Student: The target is the polar-differentiation response regulator DivK: MVLDILIAEDEPAILESLEFILQRKGWSVAAVHDGEAALEALVRLQPRLLLLDIMLPRKNGMDVLKTIRAQPDLYQANVLVLTARGQRYDRKMASDLNADGFITKPYSNSEVIAEVSRLLSTPQIVAS

The starting minibinder is: MEEKFVTIRLSLEESGEGPFAVLKLNINKVSPDEAMLLFGEFFLKNLGGKPKGTKIDLPEEDKEEFSELFDFADYMIKKHQ

A model of the two together, with the target as the first chain:
Amino acid sequence: MVLDILIAEDEPAILESLEFILQRKGWSVAAVHDGEAALEALVRLQPRLLLLDIMLPRKNGMDVLKTIRAQPDLYQANVLVLTARGQRYDRKMASDLNADGFITKPYSNSEVIAEVSRLLSTPQIVAS
Amino acid sequence: MEEKFVTIRLSLEESGEGPFAVLKLNINKVSPDEAMLLFGEFFLKNLGGKPKGTKIDLPEEDKEEFSELFDFADYMIKKHQ
């Protein structure tokens, strides 16, 4: 019952492709389409990784990130941010809110898989 | 000749259980990752909830390189039937 990845993405073709490529790697994956659904799912499912598009409706992705960083008891695992080309301000703000990784659209599938693997790696549980 | 594209021909073909739709894809200089997103976009905008029995086909020479696209298309067709 441990969810590996929650994807928060509104563009259906992107969401379908992300679900597909990540599920094929053996990870458990769930998906939501807006920021309110993302917050609800984060609290309920406690995924190991949130893959978050900052351009979500009803509570945009930046507001989701702000909320979970302001209330660590809600969610403390890794956040991988998807951002669009030309969104320099949003990328800087997400970095200031300690997003754990970034992917800029357009991206390759191997780039996504590599970043997700890096963030879900067992060695990130401290040896120091 | 540097244009990147995917062409999709929709054809009606016959089987023992009646006619079914086949999407015949031809890929020009588009990477497998790019083709996947283009097909997903096409599928969702044009095929969501419409033809039963849809199948996908590729030229034999592309099947190995684009196997993930073929698998994705099958996933999409089964998921949205």
């Amino acid at each position: 019952m441990v969810l590996d990845i929650l994807i928060a993405e509104d563009e259906p073709a992107i969401l379908e492709s992300l679900e597909f490529i990540l599920q094929r790697k053996g990870w458990s994956v769930a998906a939501v389409h807006d920021g309110e659904a993302a917050l609800e799912a984060l609290v309920r499912l406690q995924p190991r990784l949130l893959l978050l598009d900052i351009m979500l409706p009803r509570k945009n992705g930046m507001d989701v990130l702000k909320t979970i960083r302001a209330q660590p008891d809600l969610y403390q695992a890794n956040v991988l941010v998807l951002t669009a080309r030309g969104q320099r301000y949003d990328r800087k703000m997400a970095s200031d809110l300690n997003a754990d990784g970034f992917i800029t659209k357009p991206y390759s599938n191997s780039e996504v898989i590599a970043e997700v693997s890096r963030l879900l790696s067992t060695p990130q549980i401290v040896a120091s | 000749m540097e244009e990147k594209f995917v062409t999709i021909r929709l054809s009606l073909e016959e089987s023992g259980e009646g006619p079914f739709a086949v999407l015949k894809l031809n890929i020009n200089k588009v990477s497998p990752d790019e083709a996947m997103l283009l097909f997903g976009e096409f599928f969702l905008k044009n095929l969501g909830g419409k033809p039963k029995g849809t199948k996908i086909d590729l030229p034999e020479e592309d099947k190995e390189e684009f196997s993930e696209l073929f698998d994705f298309a099958d996933y999409m067709i089964k998921k949205h039937q």

All structures here are modeled, and the effects on binding are estimates that no experiment has tested. What happens in the first round, with E68K and K79M in the binder?

Tutor: Predicted binding is weaker, so the starting design remains our template, the best design so far. On the binder's second helix, E68 touches target F20 and forms a salt bridge with target R24, while K79 pairs with target E16 and E19. The variant has no reliable bound pose. Losing complementary charges is a plausible cause, though neither replacement can be blamed individually.

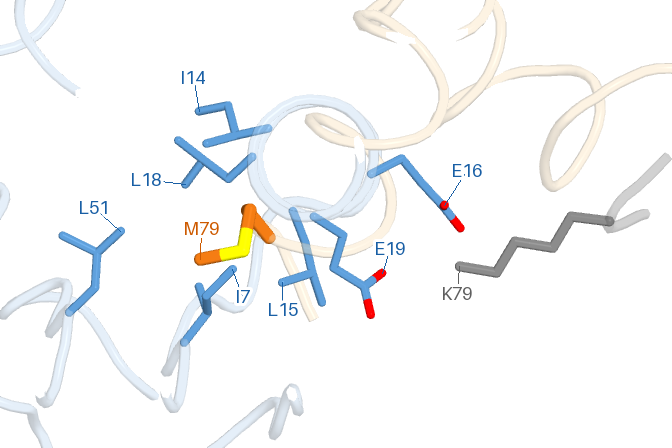
K79M is overlaid on the template's pose, with the old side chain gray, the new one orange and target residues, including E16 and E19, blue. Dashes in these pictures mark polar contacts in a single prediction; the text counts only contacts that most of the models share.

Student: What about T54V?

Tutor: That is a predicted gain, and it joins the template. Position 54 lies on the binder's third strand, where neither threonine nor valine keeps in contact with DivK. Valine generally suits strands and might support the fold, but the contacts don't explain the result.

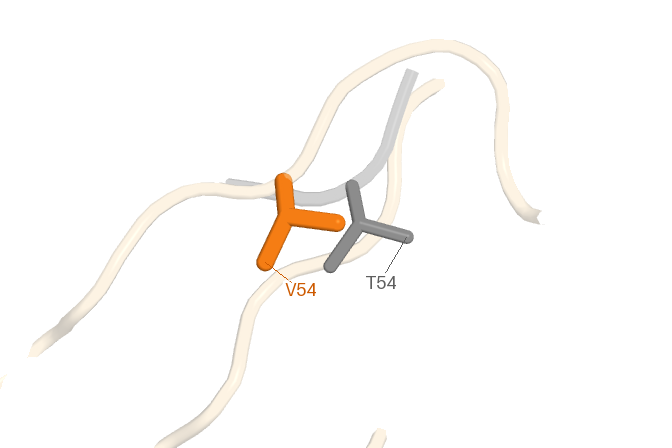
T54V is shown with no target residue near enough to draw.

Student: How do E41I and Y75I fare together?

Tutor: They bring a large predicted loss and are dropped. In the template, E41 on the first helix only grazes target A13, while Y75 on the second rests against target F20. The variant cannot be placed with confidence. Losing the aromatic pairing may matter, but this round cannot separate the two replacements.

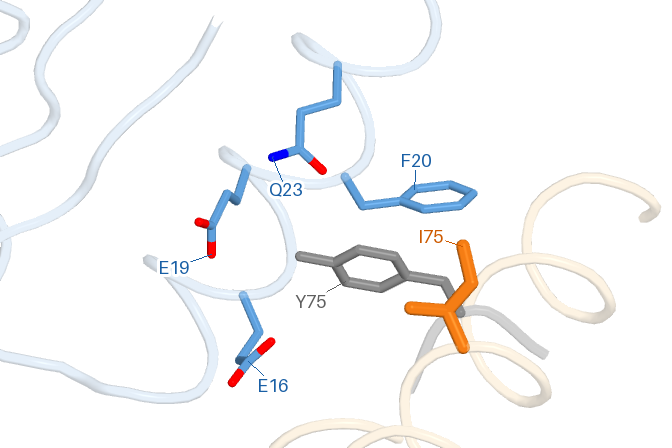
Y75I is shown with target E16, E19, F20 and Q23.

Student: And M76Y?

Tutor: That variant is expected to be a much weaker binder, so methionine stays. M76, on the second helix, lies against target E16. With tyrosine there is no dependable pose; perhaps a bulky, rigid ring cannot fit where a flexible chain does.

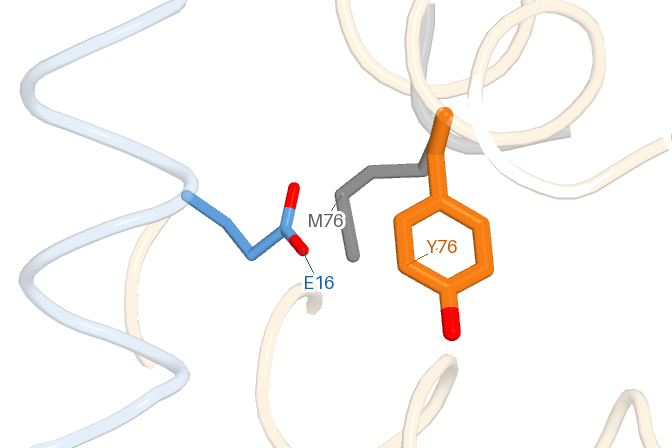
M76Y appears beside target E16.

Student: What does E68D do?

Tutor: Predicted binding is about the same, and the template keeps E68. The shorter aspartate gives up the contact with target F20 but retains the salt bridge to target R24. That suggests the negative charge matters more here than the packing.

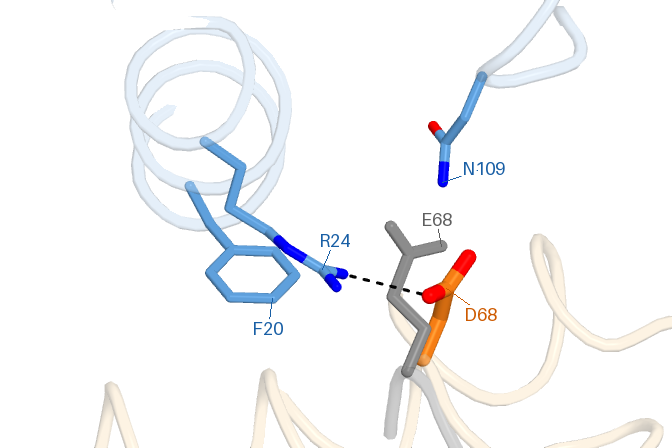
E68D is drawn with target F20, R24 and N109.

Student: How does L44Y turn out?

Tutor: It is a large predicted loss, and leucine is retained. L44, on the first helix, makes nonpolar contact with target P12 and A13. The tyrosine variant has no trustworthy pose, possibly because those small residues accommodate leucine better than a larger ring with a polar tip.

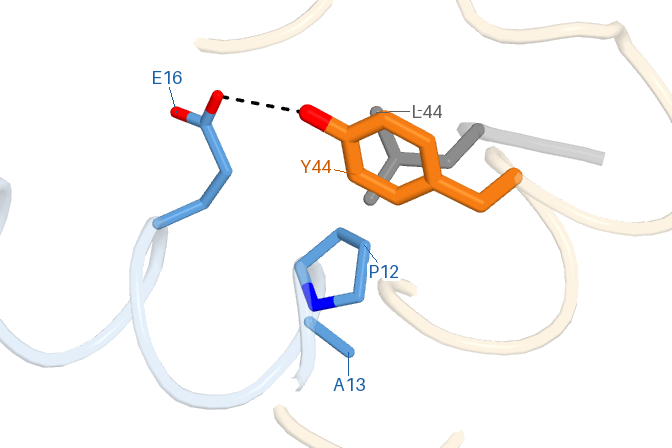
L44Y is shown near target P12, A13 and E16.

Student: What happens with Y75A?

Tutor: Predicted binding is much weaker, so Y75 stays. The variant's placement is uncertain, but alanine's methyl group could hardly replace a ring lying against target F20. This time position 75 changes alone, which strengthens the inference that its ring contributes.

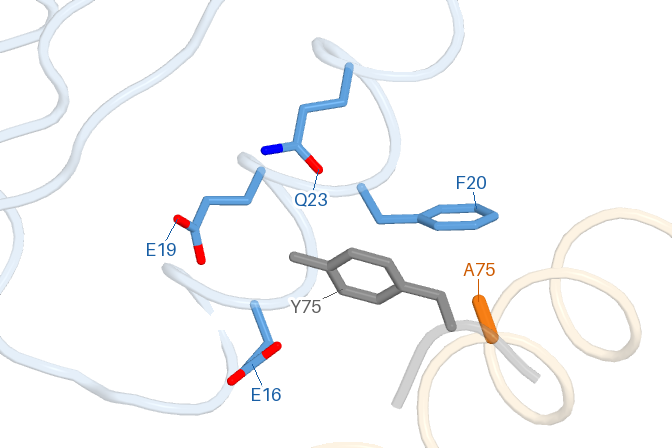
Y75A is drawn alongside target E16, E19, F20 and Q23.

Student: And E41V on its own?

Tutor: A predicted loss, leaving the template unchanged. E41 merely brushes target A13 and the variant yields no reliable pose, so the contacts explain little. Valine branches close to the backbone, which might unsettle the first helix.

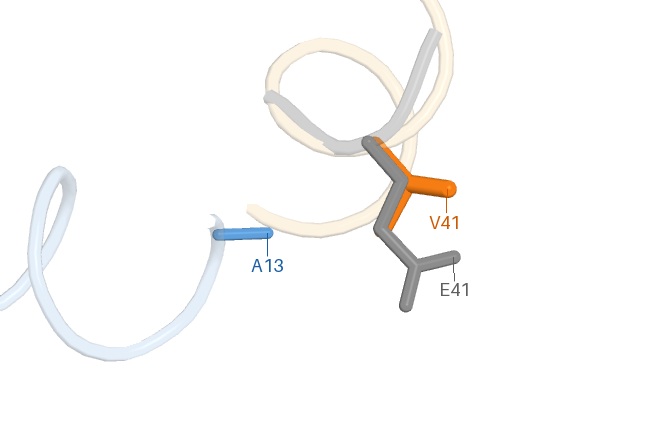
E41V appears next to target A13.

Student: What comes of pairing S15P with H80Y?

Tutor: This design is expected to be a much stronger binder, and both replacements enter the template. On the second helix, H80 donates or shares a hydrogen bond with target E16; Y80 keeps such a bond and also packs against that residue. Binder position 15 sits in a loop, without lasting target contact before or after. The added packing may help, and proline may stiffen the loop, but the gain belongs to the pair.

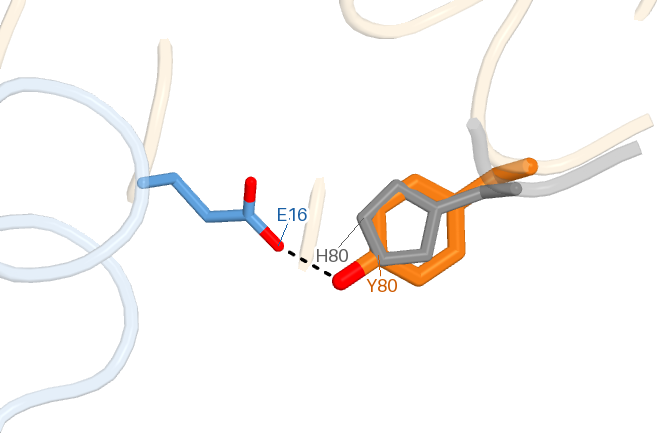
H80Y is shown with target E16.

Student: How about M76D with K79R?

Tutor: The pair gives a large predicted loss, and neither is kept. Binder M76 and K79 both lie against target E16, and K79 forms salt bridges to it and to target E19. No convincing pose emerges for the variant. Aspartate could repel target E16, and arginine preserves the charge but alters its shape and reach; either could contribute.

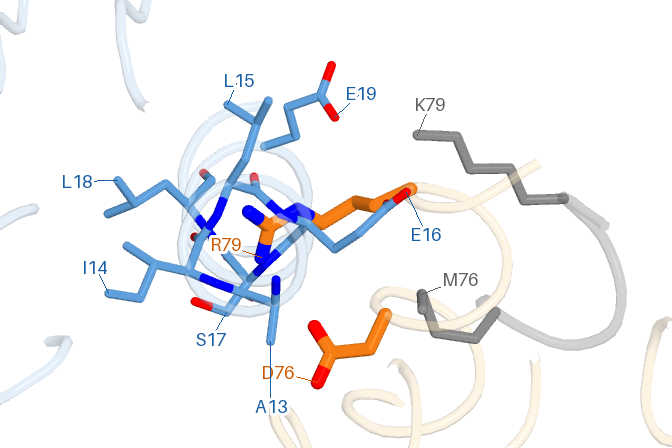
M76D and K79R are overlaid on the template's pose, near target residues including E16, S17 and E19.

Student: What is the effect of F72E?

Tutor: Predicted binding is far weaker, so phenylalanine remains. From the second helix, F72 nestles against target E16, S17 and F20. The variant cannot be positioned reliably, but glutamate would remove a broad nonpolar surface and put a negative charge near target E16.

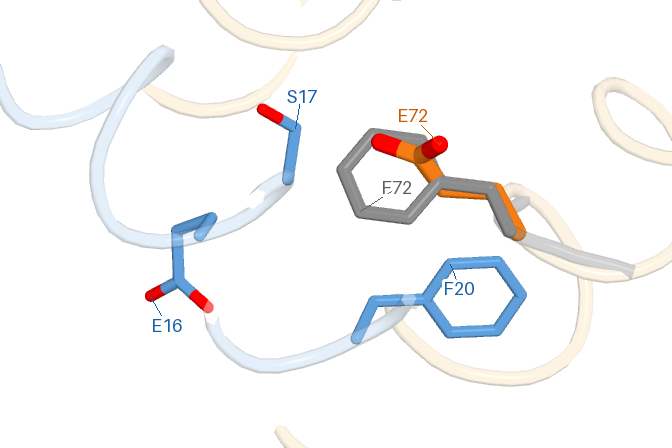
F72E is overlaid on the template's pose, with target E16, S17 and F20.

Student: And K79H?

Tutor: It is expected to be a weaker binder, and we keep K79. Lysine's salt bridges to target E16 and E19 disappear, and histidine only skims target E16. Being shorter and mostly uncharged, histidine is probably a poorer partner for this acidic patch.

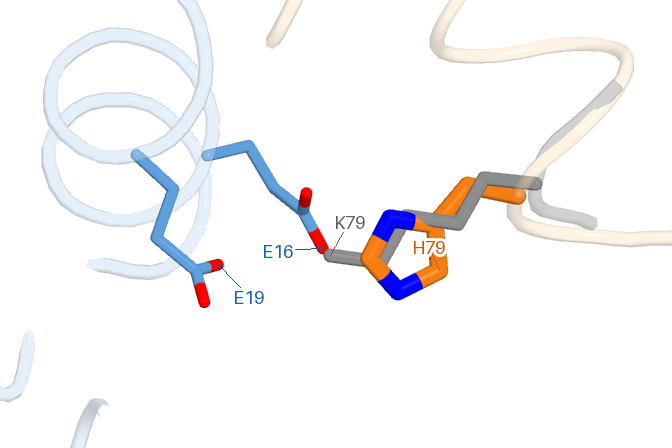
K79H is drawn with target E16 and E19.

Student: What does G16S in the binder do?

Tutor: Predicted binding is stronger, so the template takes the serine. This loop position has no persistent target contact with either residue, leaving the gain unexplained by contacts. Replacing glycine might make the loop less floppy, though that is conjecture.

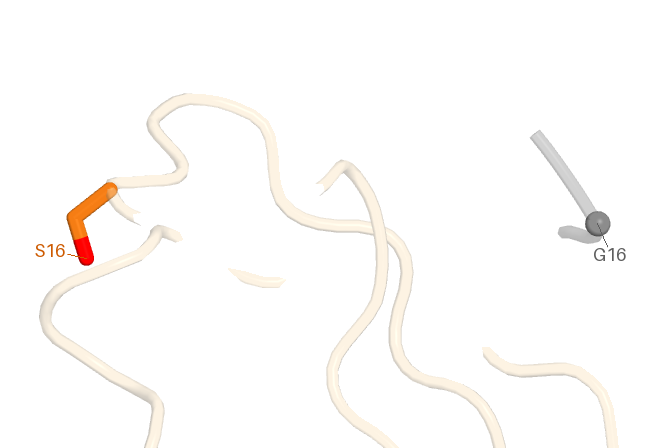
G16S is shown with the old binder overlaid on the new pose and no target residue close enough to draw.

Student: How does K29D fare?

Tutor: Predicted binding is essentially unchanged, and K29 stays. Neither side chain steadily engages DivK from this binder loop, which may be why even a charge reversal makes so little difference.

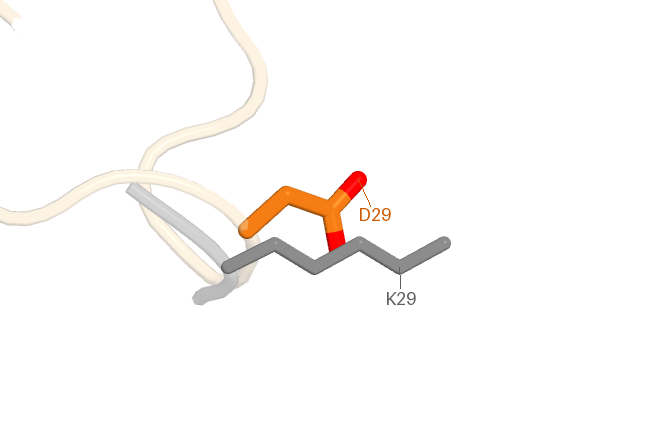
K29D is shown with no target residue within drawing range.

Student: What about D33S together with G40L?

Tutor: That round is a large predicted loss, and both are discarded. On the first helix, D33 rests against target N109 and hydrogen-bonds to it, including to its backbone, while G40 just reaches target A13. The variant's pose is unresolved. Serine may be too short to keep those bonds, or leucine may crowd target A13; the round cannot tell these apart.

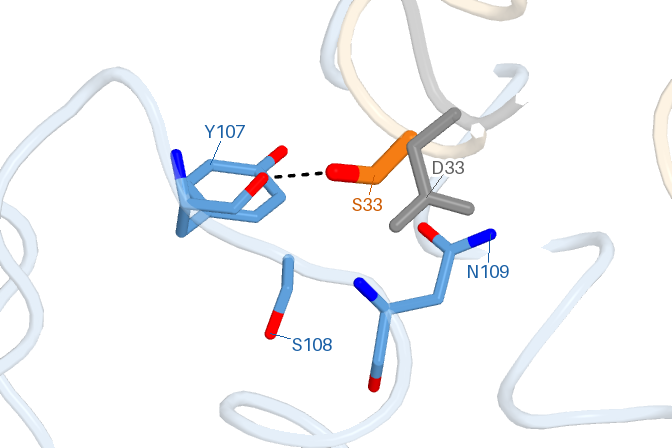
D33S appears with target Y107, S108 and N109.

Student: And F72R?

Tutor: Predicted binding is much weaker, so the template holds. The ring that meets target E16, S17 and F20 is gone, and no reliable pose remains. Since both a negative and a positive replacement fare badly, lost nonpolar packing is a likelier shared cause than repulsion from target E16.

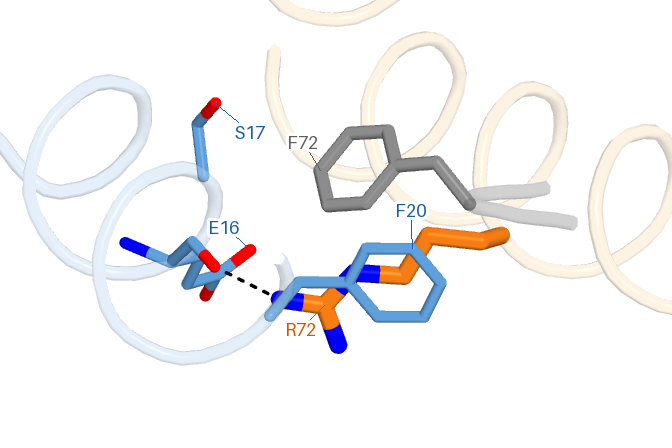
F72R is shown among target E16, S17 and F20.

Student: Which design comes out best overall?

Tutor: The one carrying S15P, G16S, T54V and H80Y, which is expected to be a much stronger binder than the start and has a confidently modeled interface. Its sequence is: MEEKFVTIRLSLEEPSEGPFAVLKLNINKVSPDEAMLLFGEFFLKNLGGKPKGVKIDLPEEDKEEFSELFDFADYMIKKYQ

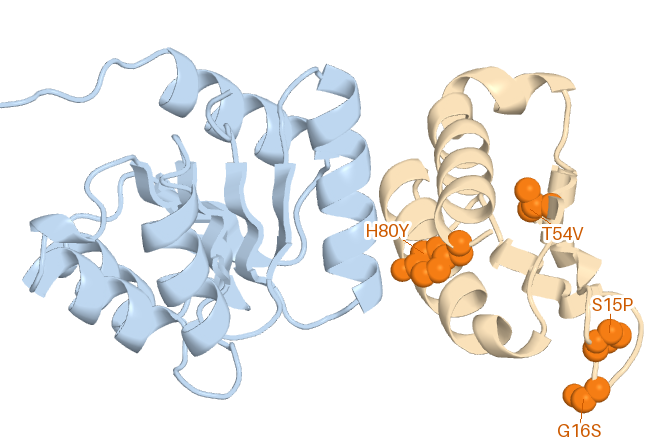
The whole final complex shows the target in pale blue and the binder in pale orange, with side chains that differ from the start as orange spheres.

Student: So what does DivK want from a binder?

Tutor: The predictions favor two helices presenting a nonpolar center bordered by complementary charges. On the first, binder L44 covers target P12 and A13, binder L37 meets target I14, and binder M36 meets target S17 and F20, though L37 and M36 are never varied. Binder D33 supplies hydrogen bonds to target N109, and binder E41 settles against target A13 in the final model.

On the second helix, they favor aromatic rings at 72 and 75 against target F20, and a flexible methionine at 76 against target E16. Acidic residues at 68 and 71 pair with target R24, with either aspartate or glutamate serving at 68, while lysine at 79 pairs with target E16 and E19. Tyrosine at 80 both hydrogen-bonds to and packs against target E16, although its predicted gain is seen only alongside proline at binder position 15. Away from the interface, binder V54 and S16 are also favored.

The predictions argue against a charge at 72, alanine at 75, tyrosine at 44 or 76, valine at 41, and giving up the salt bridges at 79.